# An antibody Fv against a DUF86 domain-containing protein

The starting design is an antibody Fv that sits across a mostly helical face of a DUF86 domain-containing protein from Euryarchaeota. All structures and binding outcomes here are computed predictions, not measurements.

Target sequence: MIHTHPIRSEKIRFLLSEIDLSLSIIQDNLPVTDDYDEFINLGLLKDGLYKRLEYILQSIFDICAILNRDLKLGVPMNDDDIIGNLVKSGYLDPEMGELLKDMKGLRNILVHQYGKINDVLVFDVLKTQLNDISAISEHLNRIISTNHS

Starting design: VH: EVQLQESGPSLVKPSQTLSLTCSVTGDSITSDSWSWIRKFPGNKLEYMGYIFRKGFTDYHPSLKSRISITRDTSKNQHYLQLSSVTTEDTATYYCANSKGEYWGEGTLVTVSA VL: DIVLTQSPATLSVTPGDSVSLSCRASQSVYHNLHWYQQKSHESPRLLIKYINLRVSGIPSRFSGSGSGTDFTLSINSVETEDFGMYFCQQSFPWPYTFGGGTKLEIK

Predicted complex (target, then binder):
């Protein structure tokens, strides 16, 4: 089943490229120091960083949803099923699955609770978790490479 | 400031294994991905492979049977091994972070009898 | 592998001239096209990332443009320090590849 179904590689490649670009933009505009006061005083730039982060996270879950559908991994009832199907099928190891669940929680806050966002929490994520987000992107790229041939 | 330095032999005989070390100062090697790139005579650049911050590797398909990239996090070093070398492996070898922000000075390796 | 074709192979110019260097990819590399400079006896230096994002510390006379398969590095008013080799590099998909380079030299 896995090797007999075409993956929408062009769509997934586009989303991966958008993630890479957005990570680079965030890195260029994030304060170099751990100065929270500098971060909260960014004004509209802070809103832009939030939107780029939201876009990255949504793009990751869009890729995971495409993989579920195109690899015929089952009909997911929710985002946890999307992640779980990829782990059960061996496309993700359990550690990556747990990382994606953490990122799902963050995406839900950014999408559904924007007016309630704790700026300290988002600052911490931007300062400490961008490498983890990059690792997710790299791993998804490897899935495409494995299934391309 | 992050600095990279290649070290190893400048002359290797055909059929031997080329072994190079990249020493990194100013940052931990576990916080980034690290690459080996070589420049042939005639200014052709080849991206040989990299080691990812989680420790797995990707290698250029043409080198996959002969290349190994490893690291020692306690020494903050990563390593290139290229087995069964020929004169066509004569090149300047660079280590870099995979984003291309930091490069070593490069080391010329000549393969000749 | 994605082939990056750079043209021209050599550009001979006088300081003050404006130039454009071409990089063409054999298939789409999306946003993942980068430009490096390498002067004699130096390591490569990243100038432009993701088509048009100038790296910190790179002079504003350098700019990048293009999309998909056709990319351009522009140098407005070449200075004597700009002479050397210029390479494009793609970072998607693996394996990453470099162009053959353009040599910028004094006329």
């Amino acid at each position: 089943m896995i090797h007999t179904h075409p993956i929408r590689s062009e769509k997934i490649r586009f989303l991966l490229s958008e993630i890479d670009l957005s990570l680079s933009i965030i890195q260029d505009n994030l304060p170099v120091t751990d100065d929270y006061d500098e971060f909260i005083n960014l004004g509209l730039l802070k809103d832009g960083l939030y939107k780029r982060l939201e876009y990255i996270l949504q793009s990751i879950f869009d890729i995971c949803a495409i993989l579920n559908r195109d690899l015929k991994l089952g009909v997911p009832m929710n985002d946890d099923d999307i992640i779980g199907n990829l782990v059960k099928s061996g496309y993700l190891d359990p550690e990556m699955g747990e990382l994606l669940k953490d990122m799902k929680g963050l995406r839900n806050i950014l999408v559904h609770q924007y007016g309630k966002i704790n700026d300290v929490l988002v600052f911490d994520v931007l300062k400490t978790q961008l490498n983890d987000i990059s690792a997710i992107s790299e791993h998804l790229n490897r899935i495409i490479s494995t299934n391309h041939s | 400031e992050v600095q990279l330095q290649e070290s190893g032999p400048s002359l290797v005989k055909p059929s031997q294994t080329l072994s190079l070390t990249c020493s990194v100062t100013g940052d931990s090697i576990t916080s980034d991905s690290w690459s080996w790139i070589r420049k042939f005579p005639g200014n052709k650049l080849e991206y040989m492979g990299y080691i990812f911050r989680k420790g797995f590797t990707d290698y250029h398909p043409s080198l996959k049977s002969r290349i190994s990239i490893t690291r020692d996090t306690s020494k903050n070093q990563h390593y290139l091994q290229l087995s069964s070398v020929t004169t066509e492996d004569t090149a300047t070898y660079y280590c870099a972070n995979s984003k291309g922000e930091y490069w070593g000075e490069g080391t010329l390796v000549t393969v000749s009898a | 592998d994605i082939v990056l074709t750079q043209s021209p192979a050599t550009l001979s110019v006088t300081p003050g001239d404006s130039v454009s260097l071409s990089c063409r990819a054999s298939q789409s590399v999306y946003h993942n096209l980068h430009w490096y400079q390498q002067k004699s006896h130096e390591s490569p230096r990243l100038l432009i990332k993701y088509i048009n994002l100038r790296v910190s510390g790179i002079p504003s006379r350098f700019s990048g443009s293009g999309s998909g398969t056709d990319f351009t590095l522009s140098i407005n008013s070449v200075e004597t320090e700009d002479f050397g080799m210029y390479f494009c590099q793609q970072s998607f998909p693996w394996p990453y590849t470099f162009g053959g380079g353009t040599k910028l030299e004094i006329k």

Numbering is sequential along each chain. Binder residues are marked heavy or light, and unmarked residues are the target's.

Light Y30, light H31 and light N32 cover one helix from R13 to L21. Light Y50 lies against D20, L21 and S24, light K49 pairs with D28, and light F92 rests on R13, L16 and N141. In CDR-H2, heavy F52 meets A135, while heavy K54 and heavy D58 form salt bridges with E95 and R142, respectively. Each variant is made from, and compared with, the incumbent, the best design so far.

## The light chain along the R13 to D28 helix

With light K49G and light F92Q, computed binding goes down sharply. Glycine cannot supply the framework lysine's hydrogen bond to S24 or salt bridge to D28, and glutamine replaces a packed CDR-L3 ring with a polar group. The variant has no reliable pose, and either loss could be responsible.

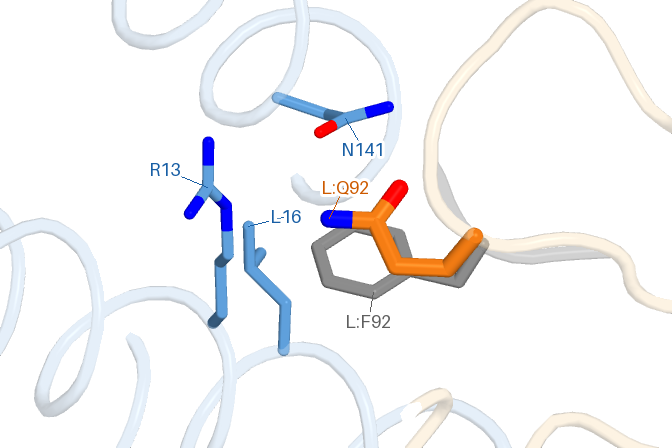
Light F92Q laid onto the incumbent's pose, with the old side chain gray, the new one orange and target R13, L16 and N141 blue. Throughout, dashed lines are the polar contacts of just the one model drawn; the description keeps to bonds found in a majority of the models.

Heavy R53G with light Y50S also sends computed binding far down. Heavy R53 only grazes N131, S134 and A135, whereas light Y50 covers D20, L21 and S24. Losing that broad ring is a plausible cause, but the mutations come together and the complex cannot be placed with confidence.

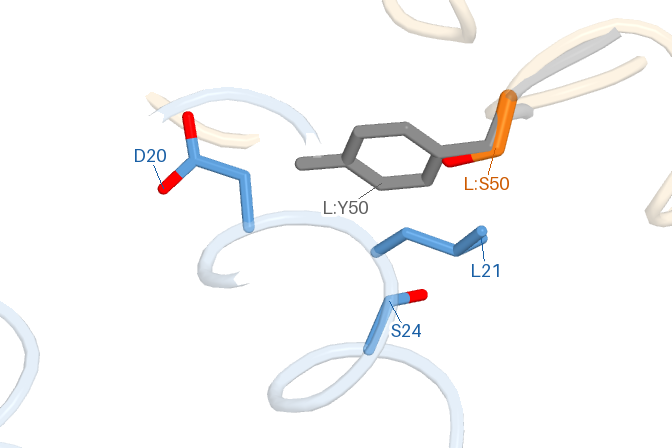
Light Y50S with target D20, L21 and S24.

Pairing light N32D with light F92A brings computed binding down. The aspartate keeps the hydrogen bond to S17 but loses the one to D20, as expected when an acid replaces an amide donor. Alanine gives up the packing on R13 and L16 and scarcely reaches N141.

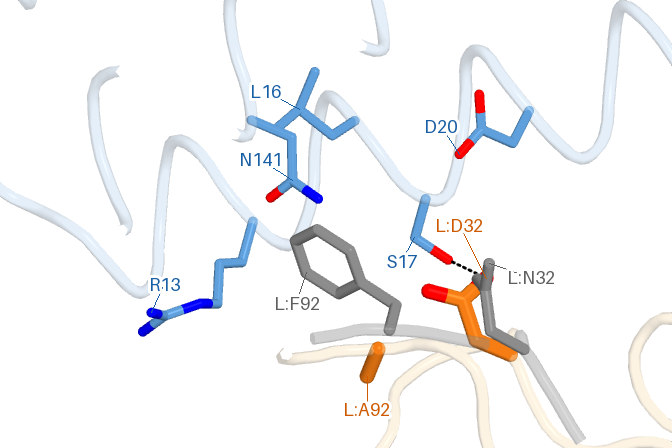
Light F92A and light N32D with target R13, L16, S17, D20 and N141.

## CDR-H2 beside R142

Heavy F56L leaves computed binding about level. Leucine settles against R142, which the phenylalanine only brushes, and heavy T57 gains a backbone hydrogen bond to that arginine. The extra contacts bring no clear benefit, so the starting design remains the incumbent.

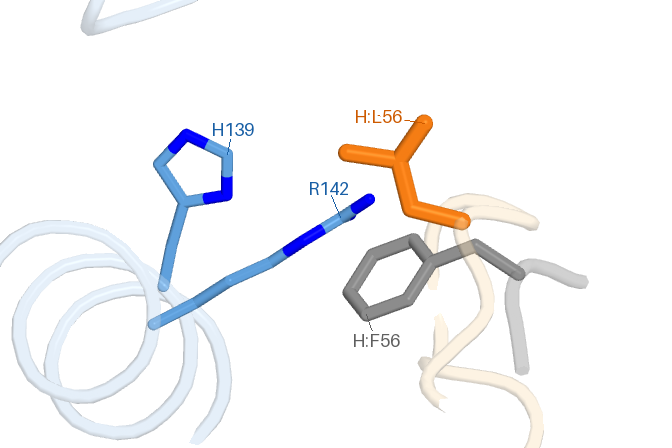
Heavy F56L with target H139 and R142.

With heavy F52D, computed binding goes up, making this variant the incumbent. A ring resting on A135 gives way to a carboxylate that forms a salt bridge with R142. The charge pair seems to outweigh both the lost packing and the like charge of nearby E138.

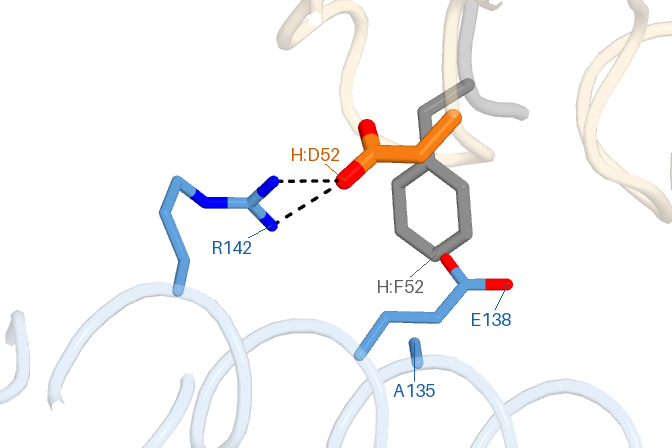
Heavy F52D with target A135, E138 and R142.

## The loops around R13 and R142

Light Y30Q and light L53M together take computed binding down. The tyrosine spans R13, F14 and S17, but glutamine keeps only F14, and methionine touches I25 where leucine meets L21. Hydrogen bonds between light H31 and S17 and between light N32 and D20 also disappear, suggesting that CDR-L1 sits less snugly.

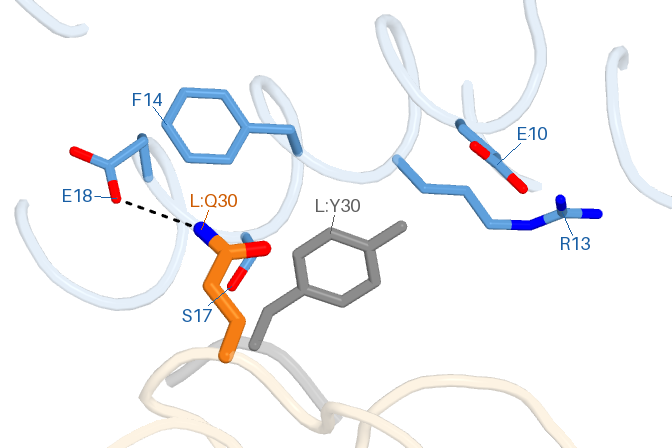
Light Y30Q with target E10, R13, F14, S17 and E18.

For heavy F56Y with light F92L, computed binding goes up, and both are carried forward. Leucine keeps the packing on R13 and L16 and trades N141 for S17, while light H31 gains packing on S17 and heavy R53 on N131. The tyrosine merely skims D93, H139 and R142, where the incumbent's phenylalanine lies against R142. A better fit of leucine to the helix is plausible, though neither mutation is isolated.

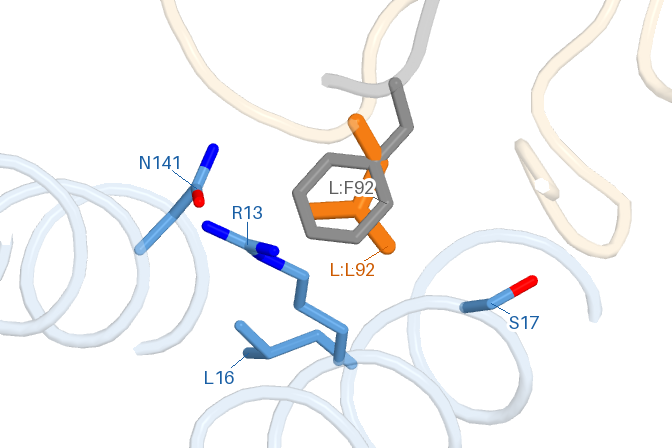
Light F92L with target R13, L16, S17 and N141.

Combining the reversion heavy Y56F with light P93Y moves computed binding up and gives a new incumbent. Like the proline, light Y93 leans on R13, but it also hydrogen-bonds to E10. Light Y30 gains a hydrogen bond to E10 too, and light L92 a backbone one to N141. Heavy F56 hardly meets R142, so the gain may come from this polar network, although the two mutations are not separated.

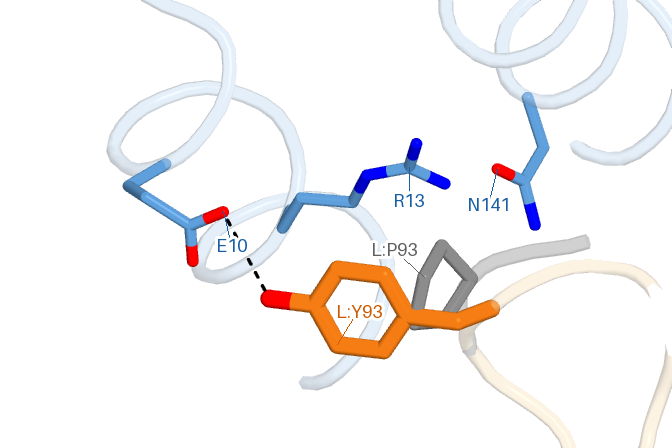
Light P93Y with target E10, R13 and N141.

## Charged contacts across the site

Heavy D52Q with light Y93R drives computed binding steeply down. The salt bridge to R142 and the hydrogen bond to E10 are lost, and the pose shifts, leaving the glutamine against D34 and the arginine bonded to N29. Removing an acid beside R142 while adding a positive charge beside R13 may disfavor the original placement.

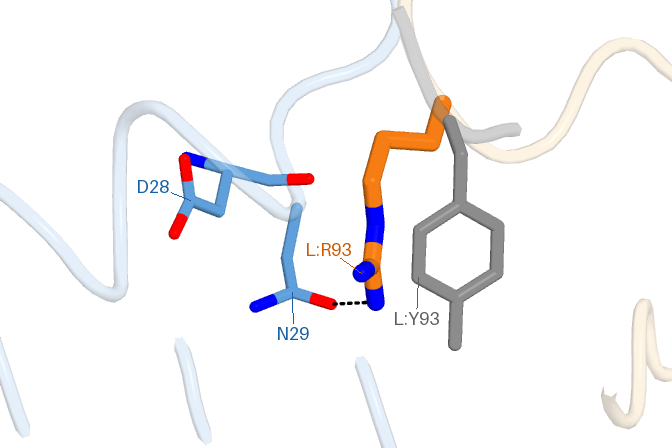
Light Y93R with target D28 and N29, the old binder laid onto the new pose.

Under light K49D and light L92I, computed binding goes down a long way. An acid replaces the lysine paired with D28, which probably turns attraction into repulsion. Isoleucine branches closer to the backbone than leucine and may fit differently against R13 and S17. No dependable pose is available to check either idea.

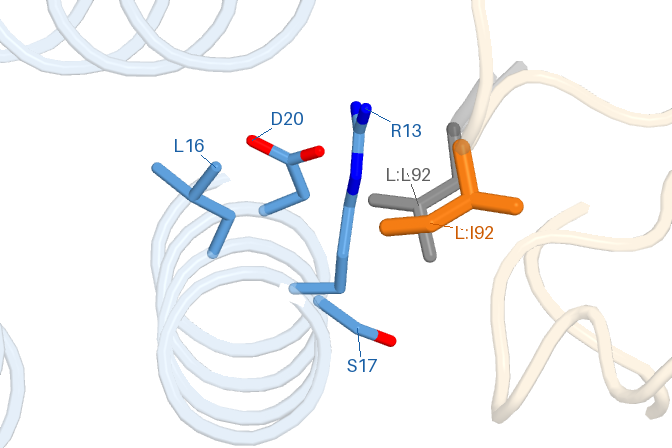
Light L92I laid onto the incumbent's pose, with target R13, L16, S17 and D20.

## The heavy chain near N131

Heavy S31R makes little difference to computed binding. Serine and arginine alike make only glancing contact with N131, so the longer CDR-H1 side chain finds no new partner.

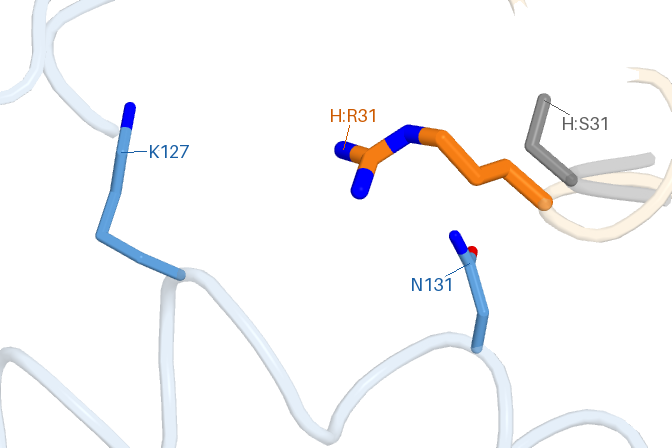
Heavy S31R with target K127 and N131.

With heavy R53L, computed binding holds roughly steady. Leucine lies against N131 and A135, giving up the arginine's hydrogen bond to the N131 backbone and salt bridge to D132. The bridge between heavy D52 and R142 also goes. Nonpolar packing may compensate, but the contacts do not fully explain the tolerance. The incumbent keeps its arginine.

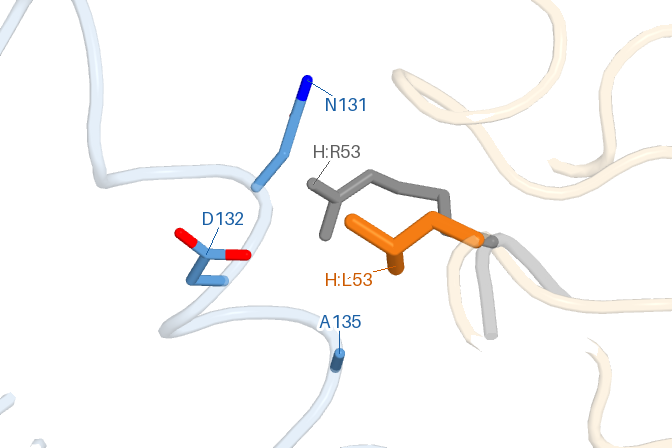
Heavy R53L with target N131, D132 and A135.

## CDR-L3 against R13

Light L92F with light Y93H sends computed binding down. Both rings still contact R13, but the leucine's backbone hydrogen bonds with R13 and N141 vanish, as does the tyrosine's bond to E10. Light Y30 lets go of the E10 backbone, and heavy R53 moves from N131 toward A135 and E138. Packing alone appears not to replace the polar contacts.

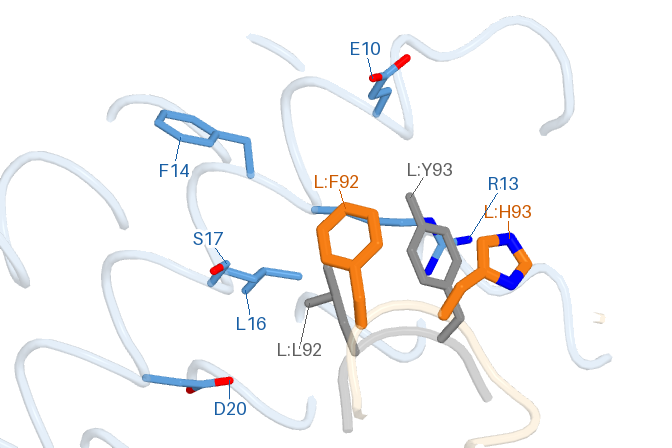
Light L92F and light Y93H with target E10, R13, F14, L16, S17 and D20.

When heavy R53K joins light L92W, computed binding goes down sharply. The lysine engages S134 and E138 instead of N131 and D132. Tryptophan spreads onto F14 but lacks the leucine's backbone hydrogen bonds. Light Y30 also loses its bonds to E10, and heavy K54 its bridge to E95. Since heavy position 53 tolerates leucine, the bulky tryptophan is a reasonable suspect, though lysine may contribute.

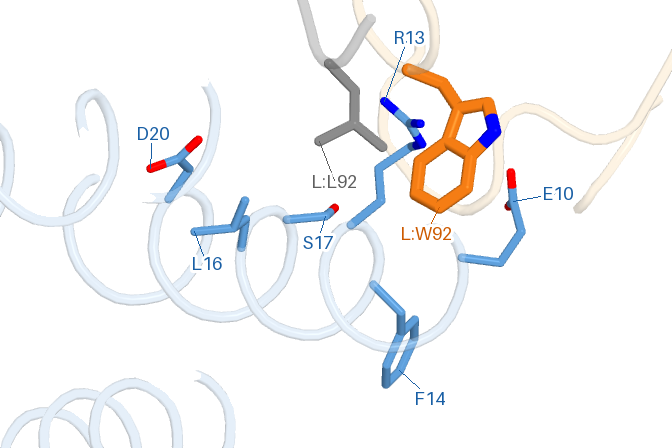
Light L92W with target E10, R13, F14, L16, S17 and D20.

## Contacts at E10, N131 and R142

Heavy Y50H with light Y30I leaves computed binding essentially unchanged. Histidine loses the tyrosine's hydrogen bond to R142. Isoleucine preserves the packing on R13, F14 and S17, but neither it nor light Y93 bonds to E10. This suggests that the E10 bonds are dispensable here, and that covering the helix matters more at light position 30.

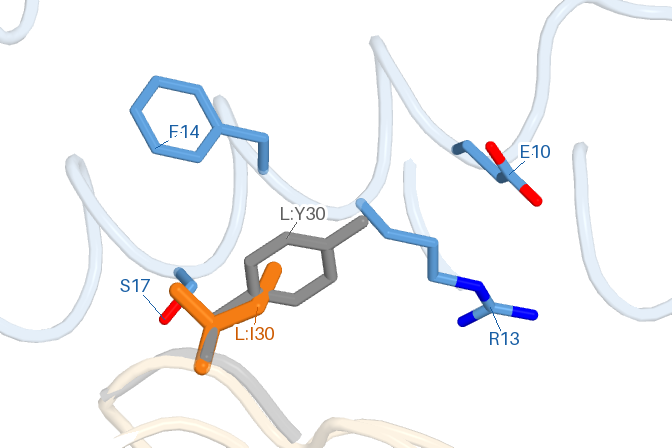
Light Y30I with target E10, R13, F14 and S17.

After heavy F56E, computed binding stays about where it is. Glutamate could in principle pair with R142, but like the phenylalanine it only brushes that arginine.

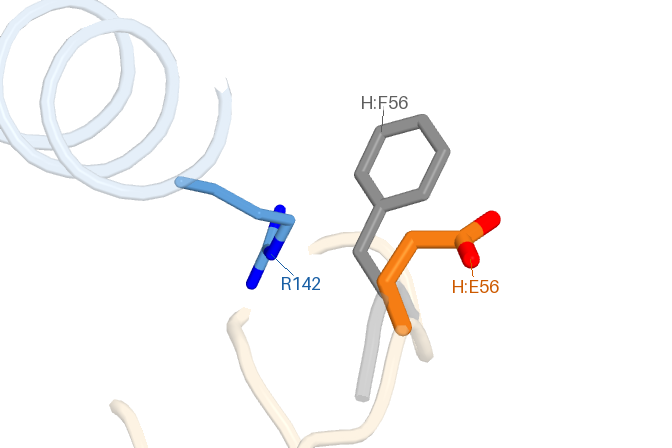
Heavy F56E with target R142.

Heavy S31G with heavy D58T has no clear effect on computed binding, and the incumbent stands. The two positions remain on the fringes of N131 and R142, respectively. Heavy D58 already lacks its starting salt bridge in the incumbent, which may be why its charge is not missed.

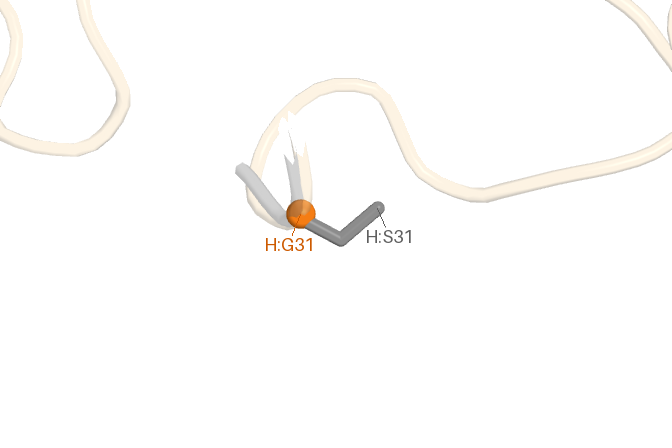
Heavy S31G, with no target residue close enough to be drawn.

## The whole interface

The best design carries heavy F52D, light F92L and light P93Y, with heavy position 56 back at phenylalanine. Its computed binding is far above that of the start, and its interface is predicted with confidence.

Final design: VH: EVQLQESGPSLVKPSQTLSLTCSVTGDSITSDSWSWIRKFPGNKLEYMGYIDRKGFTDYHPSLKSRISITRDTSKNQHYLQLSSVTTEDTATYYCANSKGEYWGEGTLVTVSA VL: DIVLTQSPATLSVTPGDSVSLSCRASQSVYHNLHWYQQKSHESPRLLIKYINLRVSGIPSRFSGSGSGTDFTLSINSVETEDFGMYFCQQSLYWPYTFGGGTKLEIK

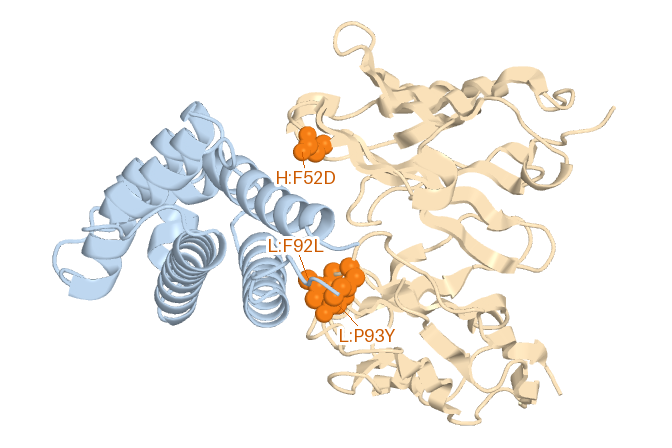
The final complex, with the target pale blue, the binder pale orange and side chains that differ from the start as orange spheres.

The predictions favor a light chain that follows the helix from E10 to D28. That means leucine at light 92, tyrosine at light 93, and a side chain with ample nonpolar surface at light 30, all gathered around R13. Farther along, they favor keeping light H31 and light N32 as hydrogen-bonding partners for S17, E18 and D20, the ring of light Y50 over L21, and the positive charge of light K49 opposite D28.

On the heavy chain, the best-supported preference is aspartate at heavy 52, facing R142. Heavy K54 complements D93 and E95, heavy 53 accepts arginine or leucine, and heavy positions 31, 50, 56 and 58 tolerate the substitutions tried.

The predictions argue against removing or reversing the charge at light 49, shrinking light 50, placing an acid at light 32, or putting arginine at light 93 or a tiny, polar or very bulky side chain at light 92. These cautions all come from paired mutations, so each position's share remains an inference.